# Tuning an antibody against a PemK/MazF family toxin

The surface this antibody covers combines largely nonpolar strands, a positively charged loop and one face of a lysine-rich helix near the end of the chain. It belongs to a PemK/MazF family toxin from a type II toxin-antitoxin system of Enterobacterales.

Target sequence: MHSKIEPLPKTGDIVWLQPSEEWGVDTPKRRPGVVLGVSKLRHEIIVAFGTSQKKHKLYPSEFLIQKADGDDVFGLSGLSYDTKFDLARTSILPFTTEFFSKAPRKNNVPYPKLGSVHITYYKAMCKAKNNSK

Starting antibody Fv: VH: QVQLVQSGAEVKKPGASVKVSCKAFGYTFTDYYIHWVRQAPGQGLEWVGWIKPDDGYTNYAQKFQGRVTMTRDTSISTAYMELSRLRSDDTAVYYCARASEPNSEVVIWGQGTMVTVSS VL: DIQMTQSPSSVSASVGDRVTIACRASESDVMSVNWYQQRPGKAPQLLIYATDNLQSGVPSRFSGSGSGTDFTLTINSLQPEDFATYYCQQGWGFELTFGGGTKLEIK

All structures and binding effects described here are computed, not measured. Antibody residues carry the label VH or VL, and unlabelled residues belong to the target. Numbering runs sequentially along each chain and follows no antibody scheme.

In the starting model, CDR-L3 lays VL Trp92 and VL Phe94 against the helix and strands. CDR-H2 meets Arg42 and Glu44, while CDR-L1 reaches Thr11, Tyr122 and Met125. Each mutant is built on the running best and compared with it.

## 1. VH Y57K and VH T58S

Together, VH Y57K and VH T58S are predicted to boost binding. In CDR-H2, VH Tyr57 hydrogen-bonds to Arg42 and Glu44. The lysine instead forms a salt bridge with Glu44, which may outweigh its closeness to the positive Arg42. VH position 58 bonds to Arg42 through its backbone, so serine keeps that link. Neither mutation can be credited alone, and both enter the running best.

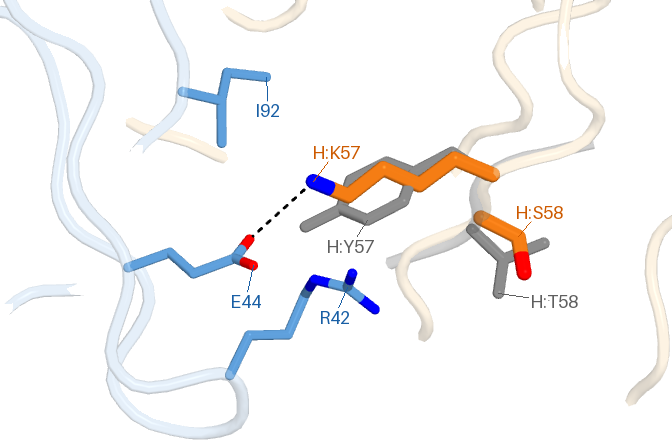
VH Y57K and VH T58S beside Arg42, Glu44 and Ile92, with old side chains gray, new ones orange and target residues blue. Only one of the repeated predictions is pictured each time, with dashes for its possible hydrogen bonds; the text goes by what most predictions agree on, which may be fewer bonds.

## 2. VL D29Q and VL M31N

VL D29Q with VL M31N is predicted to destabilize the complex severely. In CDR-L1, VL Asp29 rests against Lys10, and VL Met31 against Thr11, Tyr122 and Met125. The mutant cannot be placed reliably, so its contacts are unknown. Losing a negative charge near lysine and putting a short polar group on a largely nonpolar patch could both contribute.

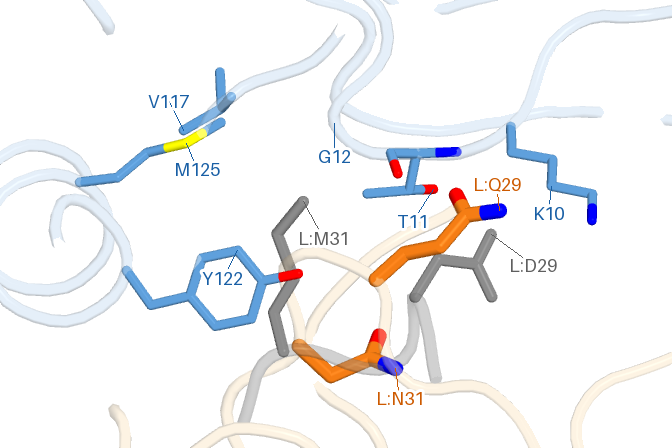
VL D29Q and VL M31N near Lys10, Thr11, Tyr122 and Met125.

## 3. VH Y33E and VH E101D

The mutant carrying VH Y33E and VH E101D comes out far behind in the prediction. VH Tyr33 in CDR-H1 only grazes Ile92, as VH Glu101 in CDR-H3 does Thr90. Such light contacts do not explain the drop, and the mutant yields no dependable model of the complex.

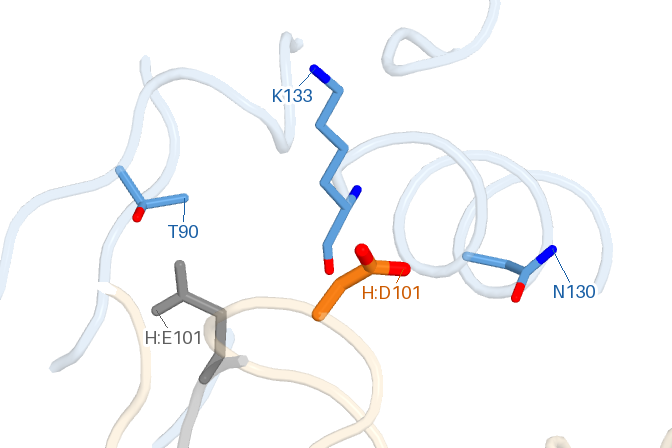
VH E101D, overlaid on the earlier design's pose, near Thr90, Asn130 and Lys133.

## 4. VH N59G and VH N103V

Combining VH N59G and VH N103V is predicted to be highly damaging. VH Asn59 lies against Arg42, while VH Asn103 hydrogen-bonds to the Leu36 backbone and, through its own backbone, to Lys129. Glycine has no side chain to pack, and valine's cannot hydrogen-bond. Either loss might matter, but the mutant's position on the target is uncertain.

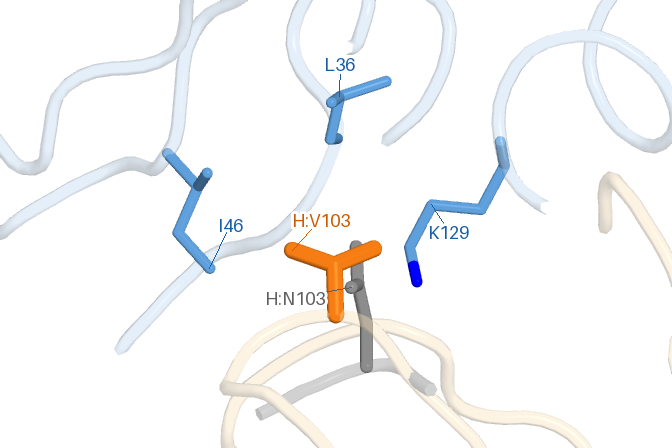
VH N103V among Leu36, Ile46 and Lys129.

## 5. VL M31I

VL M31I is predicted to stabilize the complex and joins the running best. Isoleucine touches the same residues as methionine: Thr11 in a loop, and Tyr122 and Met125 on the helix. The gain plausibly comes from shape, since a compact, beta-branched side chain may fit more snugly and give up less freedom on binding.

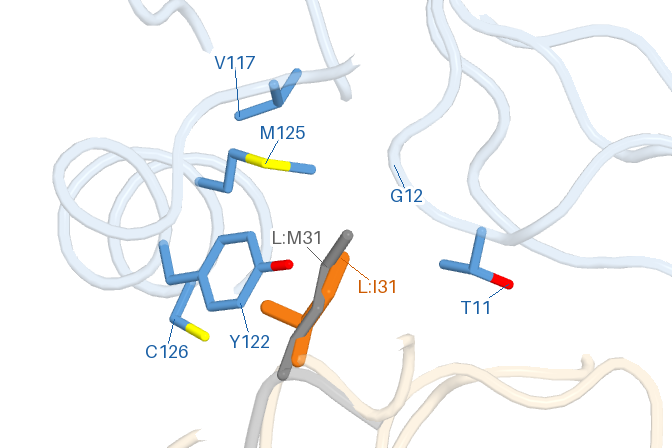
VL M31I facing Thr11, Tyr122 and Met125.

## 6. VH D54K

VH D54K is predicted to be tolerated, with essentially no change in binding. Neither aspartate nor lysine makes a lasting target contact from this part of CDR-H2, which probably explains why reversing the charge matters so little. The running best keeps the aspartate.

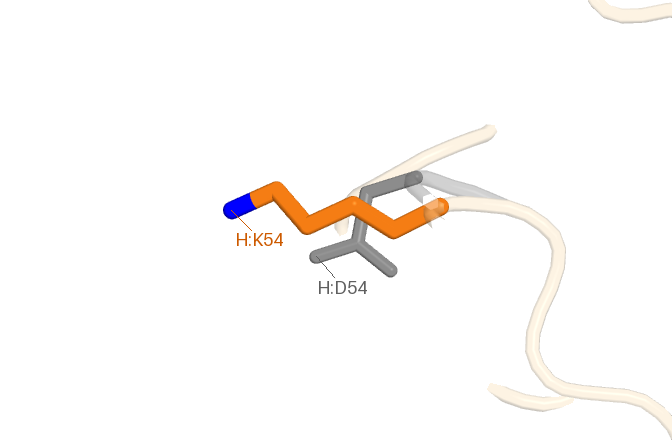
VH D54K, with no target residue near enough to be drawn.

## 7. VL S28I and VL I31A

With VL S28I and VL I31A, the antibody is expected to be a much weaker binder. VL Ser28 merely brushes Tyr122, whereas VL Ile31 sits against Thr11, Tyr122 and Met125. No trustworthy binding arrangement emerges. Alanine may leave that patch underfilled, although the added bulk at VL position 28 could share the blame.

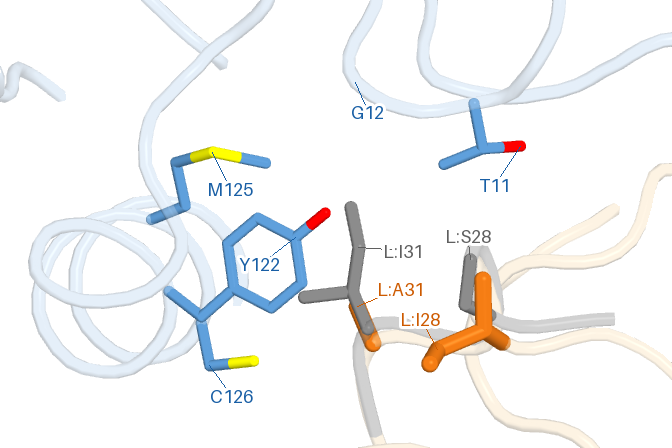
VL S28I and VL I31A near Thr11, Tyr122 and Met125.

## 8. VL D29E and VL S32M

VL D29E and VL S32M are predicted to diminish binding sharply. VL Glu29 still touches Lys10 but loses the hydrogen bond that aspartate makes to the Thr11 backbone. VL Met32 presses on Cys126 and Lys129, where serine only skims Cys126.

Nearby, VL Trp92 loses contact with Cys126, and VL Gly91 loses its backbone hydrogen bond to Lys129. The methionine may be crowding CDR-L3 off the helix, a cost that a new hydrogen bond from VH Asn59 to Ser39 apparently cannot cover.

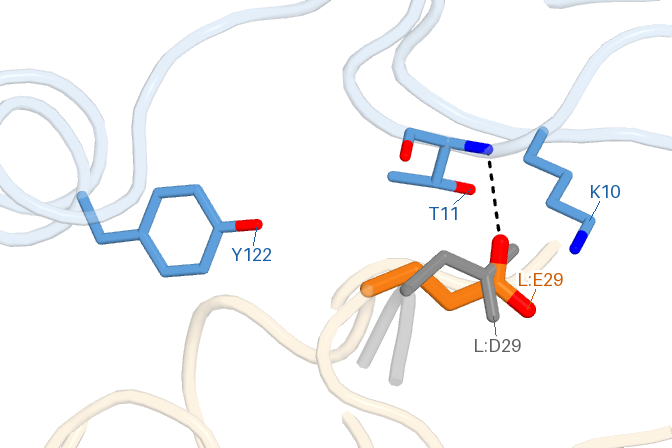
VL D29E beside Lys10, Thr11 and Tyr122.

## 9. VL I31L

VL I31L comes out behind in the prediction. Leucine matches isoleucine in size and also meets Thr11, Tyr122 and Met125, so the contacts alone do not explain the result. Its branch lies one carbon farther from the backbone, which suggests that this patch is sensitive to shape.

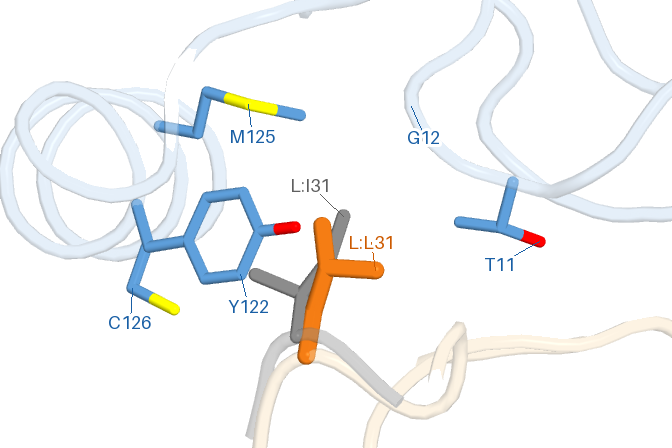
VL I31L against Thr11, Tyr122 and Met125.

## 10. VH K57F and VH S58Y

The pair VH K57F and VH S58Y is predicted to destabilize the complex greatly. Phenylalanine lies against Arg42 and Glu44 but cannot replace the lysine's salt bridge to Glu44. VH Tyr58 keeps the backbone bond to Arg42. Elsewhere, VH Asn59 gains a hydrogen bond to Ser39, and VL Asp29 loses its bond to Thr11. The missing charge pair and the bulk of adjacent rings are both possible causes.

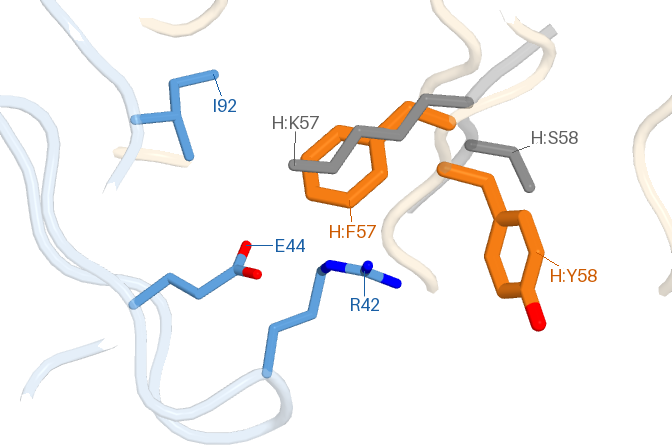
VH K57F and VH S58Y near Arg42, Glu44 and Ile92.

## 11. VH N59E and VL W92Q

VH N59E plus VL W92Q is predicted to be very damaging. VH Asn59 contacts Arg42, and VL Trp92 spans Thr11, Leu36, Leu87, Met125, Cys126 and Lys129. How the mutant would sit is unresolved. A smaller, polar glutamine is unlikely to replace that broad ring, making it the likelier culprit, though its effect is not isolated.

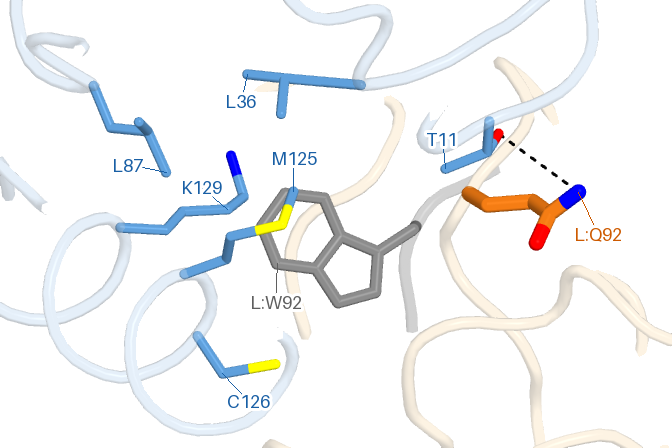
VL W92Q amid Thr11, Leu36, Leu87, Met125, Cys126 and Lys129.

## 12. VH S58T and VH E101L

VH S58T with VH E101L comes out ahead in the prediction, and both are carried forward. The restored threonine keeps the backbone bond to Arg42. Where VH Glu101 hardly reaches Thr90, leucine settles against both Thr90 and Lys129, presumably using their nonpolar carbons.

VL Gly93 also gains a backbone-to-backbone hydrogen bond with Leu36. Meanwhile, VL Glu27 loses its salt bridge to Lys10, and VL Asp29 lets go of Lys10 and Thr11. The new contacts seem to outweigh these losses, but the credit belongs to the two mutations jointly.

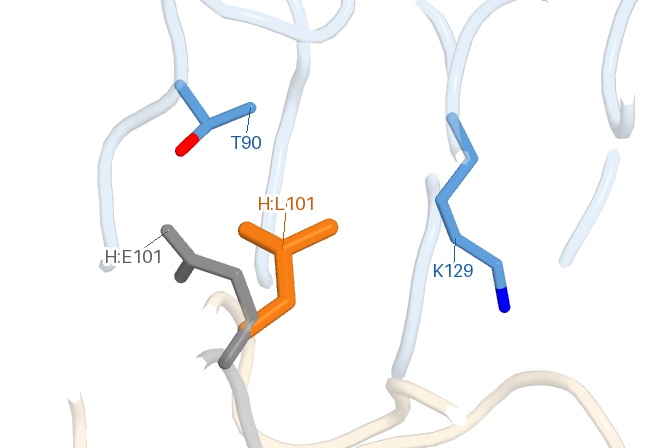
VH E101L beside Thr90 and Lys129.

## 13. VH K57Y and VL I31F

The mutant with VH K57Y and VL I31F is expected to be a weaker binder. Tyrosine trades the Glu44 salt bridge for hydrogen bonds to Arg42 and Glu44. VL Phe31 keeps the isoleucine's partners and adds Gly12. VL Asp29 regains its bond to Thr11, but CDR-L3 loses the links from VL Gly93 to Leu36 and from VL Phe94 to Gly37. Either mutation could be responsible.

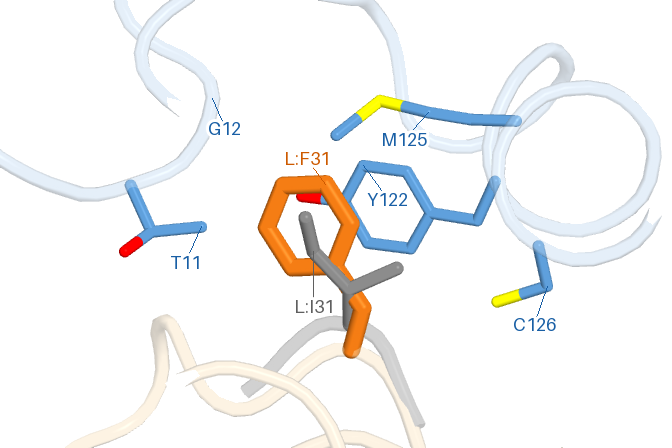
VL I31F near Thr11, Gly12, Tyr122 and Met125.

## 14. VL I31F

On its own, VL I31F is predicted to diminish binding. The ring again adds Gly12 to the isoleucine's contacts, and VL Phe94 again parts from Gly37. This mutation is therefore enough to cause a setback, perhaps because its bulk shifts how CDR-L3 sits. Touching more residues need not mean fitting better.

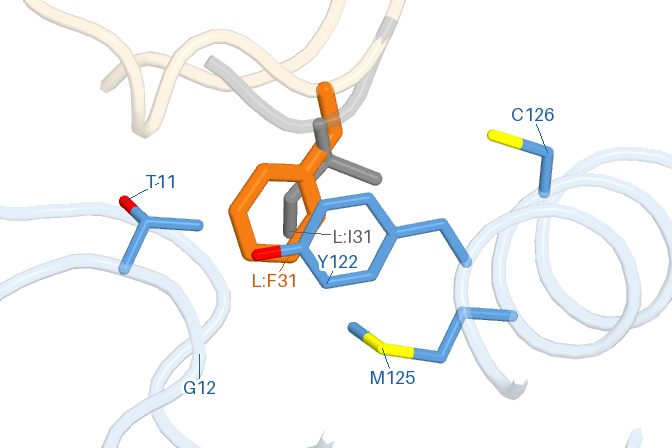
VL I31F alongside Thr11, Gly12, Tyr122, Met125 and Cys126.

## 15. VH K57M and VH N59Y

VH K57M and VH N59Y come out about level in the prediction, so the running best stands. Methionine gives up the Glu44 salt bridge and only brushes Ile92. VH Tyr59 keeps the asparagine's contact with Arg42, extends to Leu41 and hydrogen-bonds to Ser39, while VL Asp29 touches Lys10 again. These gains may offset the lost bridge.

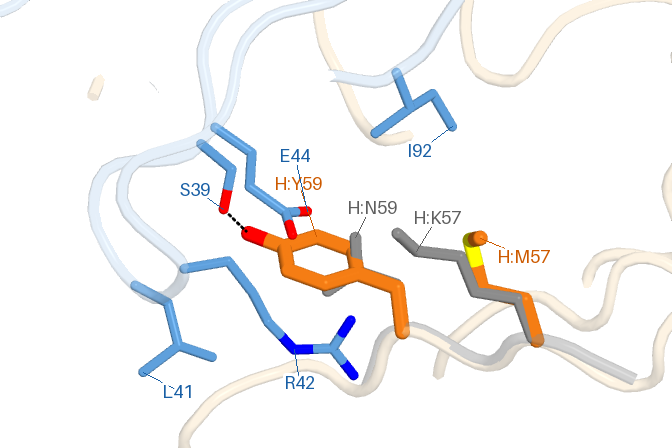
VH K57M and VH N59Y near Ser39, Leu41, Arg42, Glu44 and Ile92.

## The best design and what the target wants

The best design overall is mutant 12, which differs from the start by VH Y57K, VH E101L and VL M31I. It is expected to be a much stronger binder than the starting antibody.

Final sequence: VH: QVQLVQSGAEVKKPGASVKVSCKAFGYTFTDYYIHWVRQAPGQGLEWVGWIKPDDGKTNYAQKFQGRVTMTRDTSISTAYMELSRLRSDDTAVYYCARASLPNSEVVIWGQGTMVTVSS VL: DIQMTQSPSSVSASVGDRVTIACRASESDVISVNWYQQRPGKAPQLLIYATDNLQSGVPSRFSGSGSGTDFTLTINSLQPEDFATYYCQQGWGFELTFGGGTKLEIK

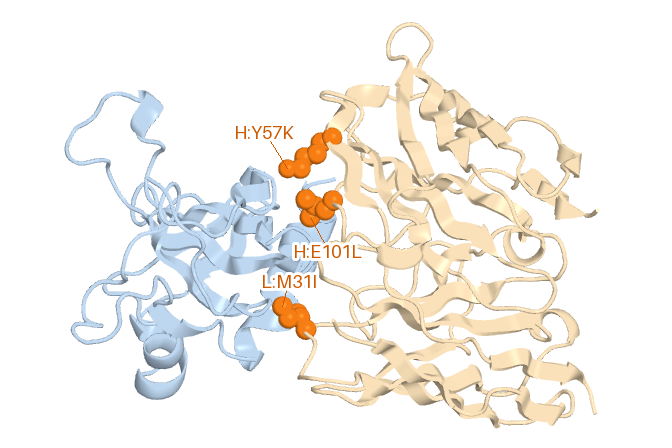
The whole final complex, with the target pale blue, the antibody pale orange and side chains that differ from the start as orange spheres.

The predictions favor an interface built around the aromatic rings of CDR-L3. VL Trp92 bridges Leu36, Leu87 and the helix, while VL Phe94 covers strand residues including Val38, Ile46 and Ile92. Hydrogen bonds from VL Gly91, VL Gly93 and VH Asn103 tie this core to Lys129 and Leu36. Acidic VH Glu105 and VL Asp52 pair with Lys133 and Lys123, respectively.

The clearest predicted preference is for isoleucine at VL position 31, ahead of methionine, leucine and phenylalanine. Paired mutations give less direct support to a nonpolar leucine at VH position 101 and to a lysine at VH position 57 facing Glu44. That lysine appears replaceable by methionine when VH position 59 is tyrosine.

The predictions argue against combinations that put a small or polar residue at VL position 31, replace VL Trp92 or VH Asn103, add bulk at VL position 32, or place rings at both VH positions 57 and 58. Even light contacts deserve caution, as the joint change of VH Tyr33 and VH Glu101 shows.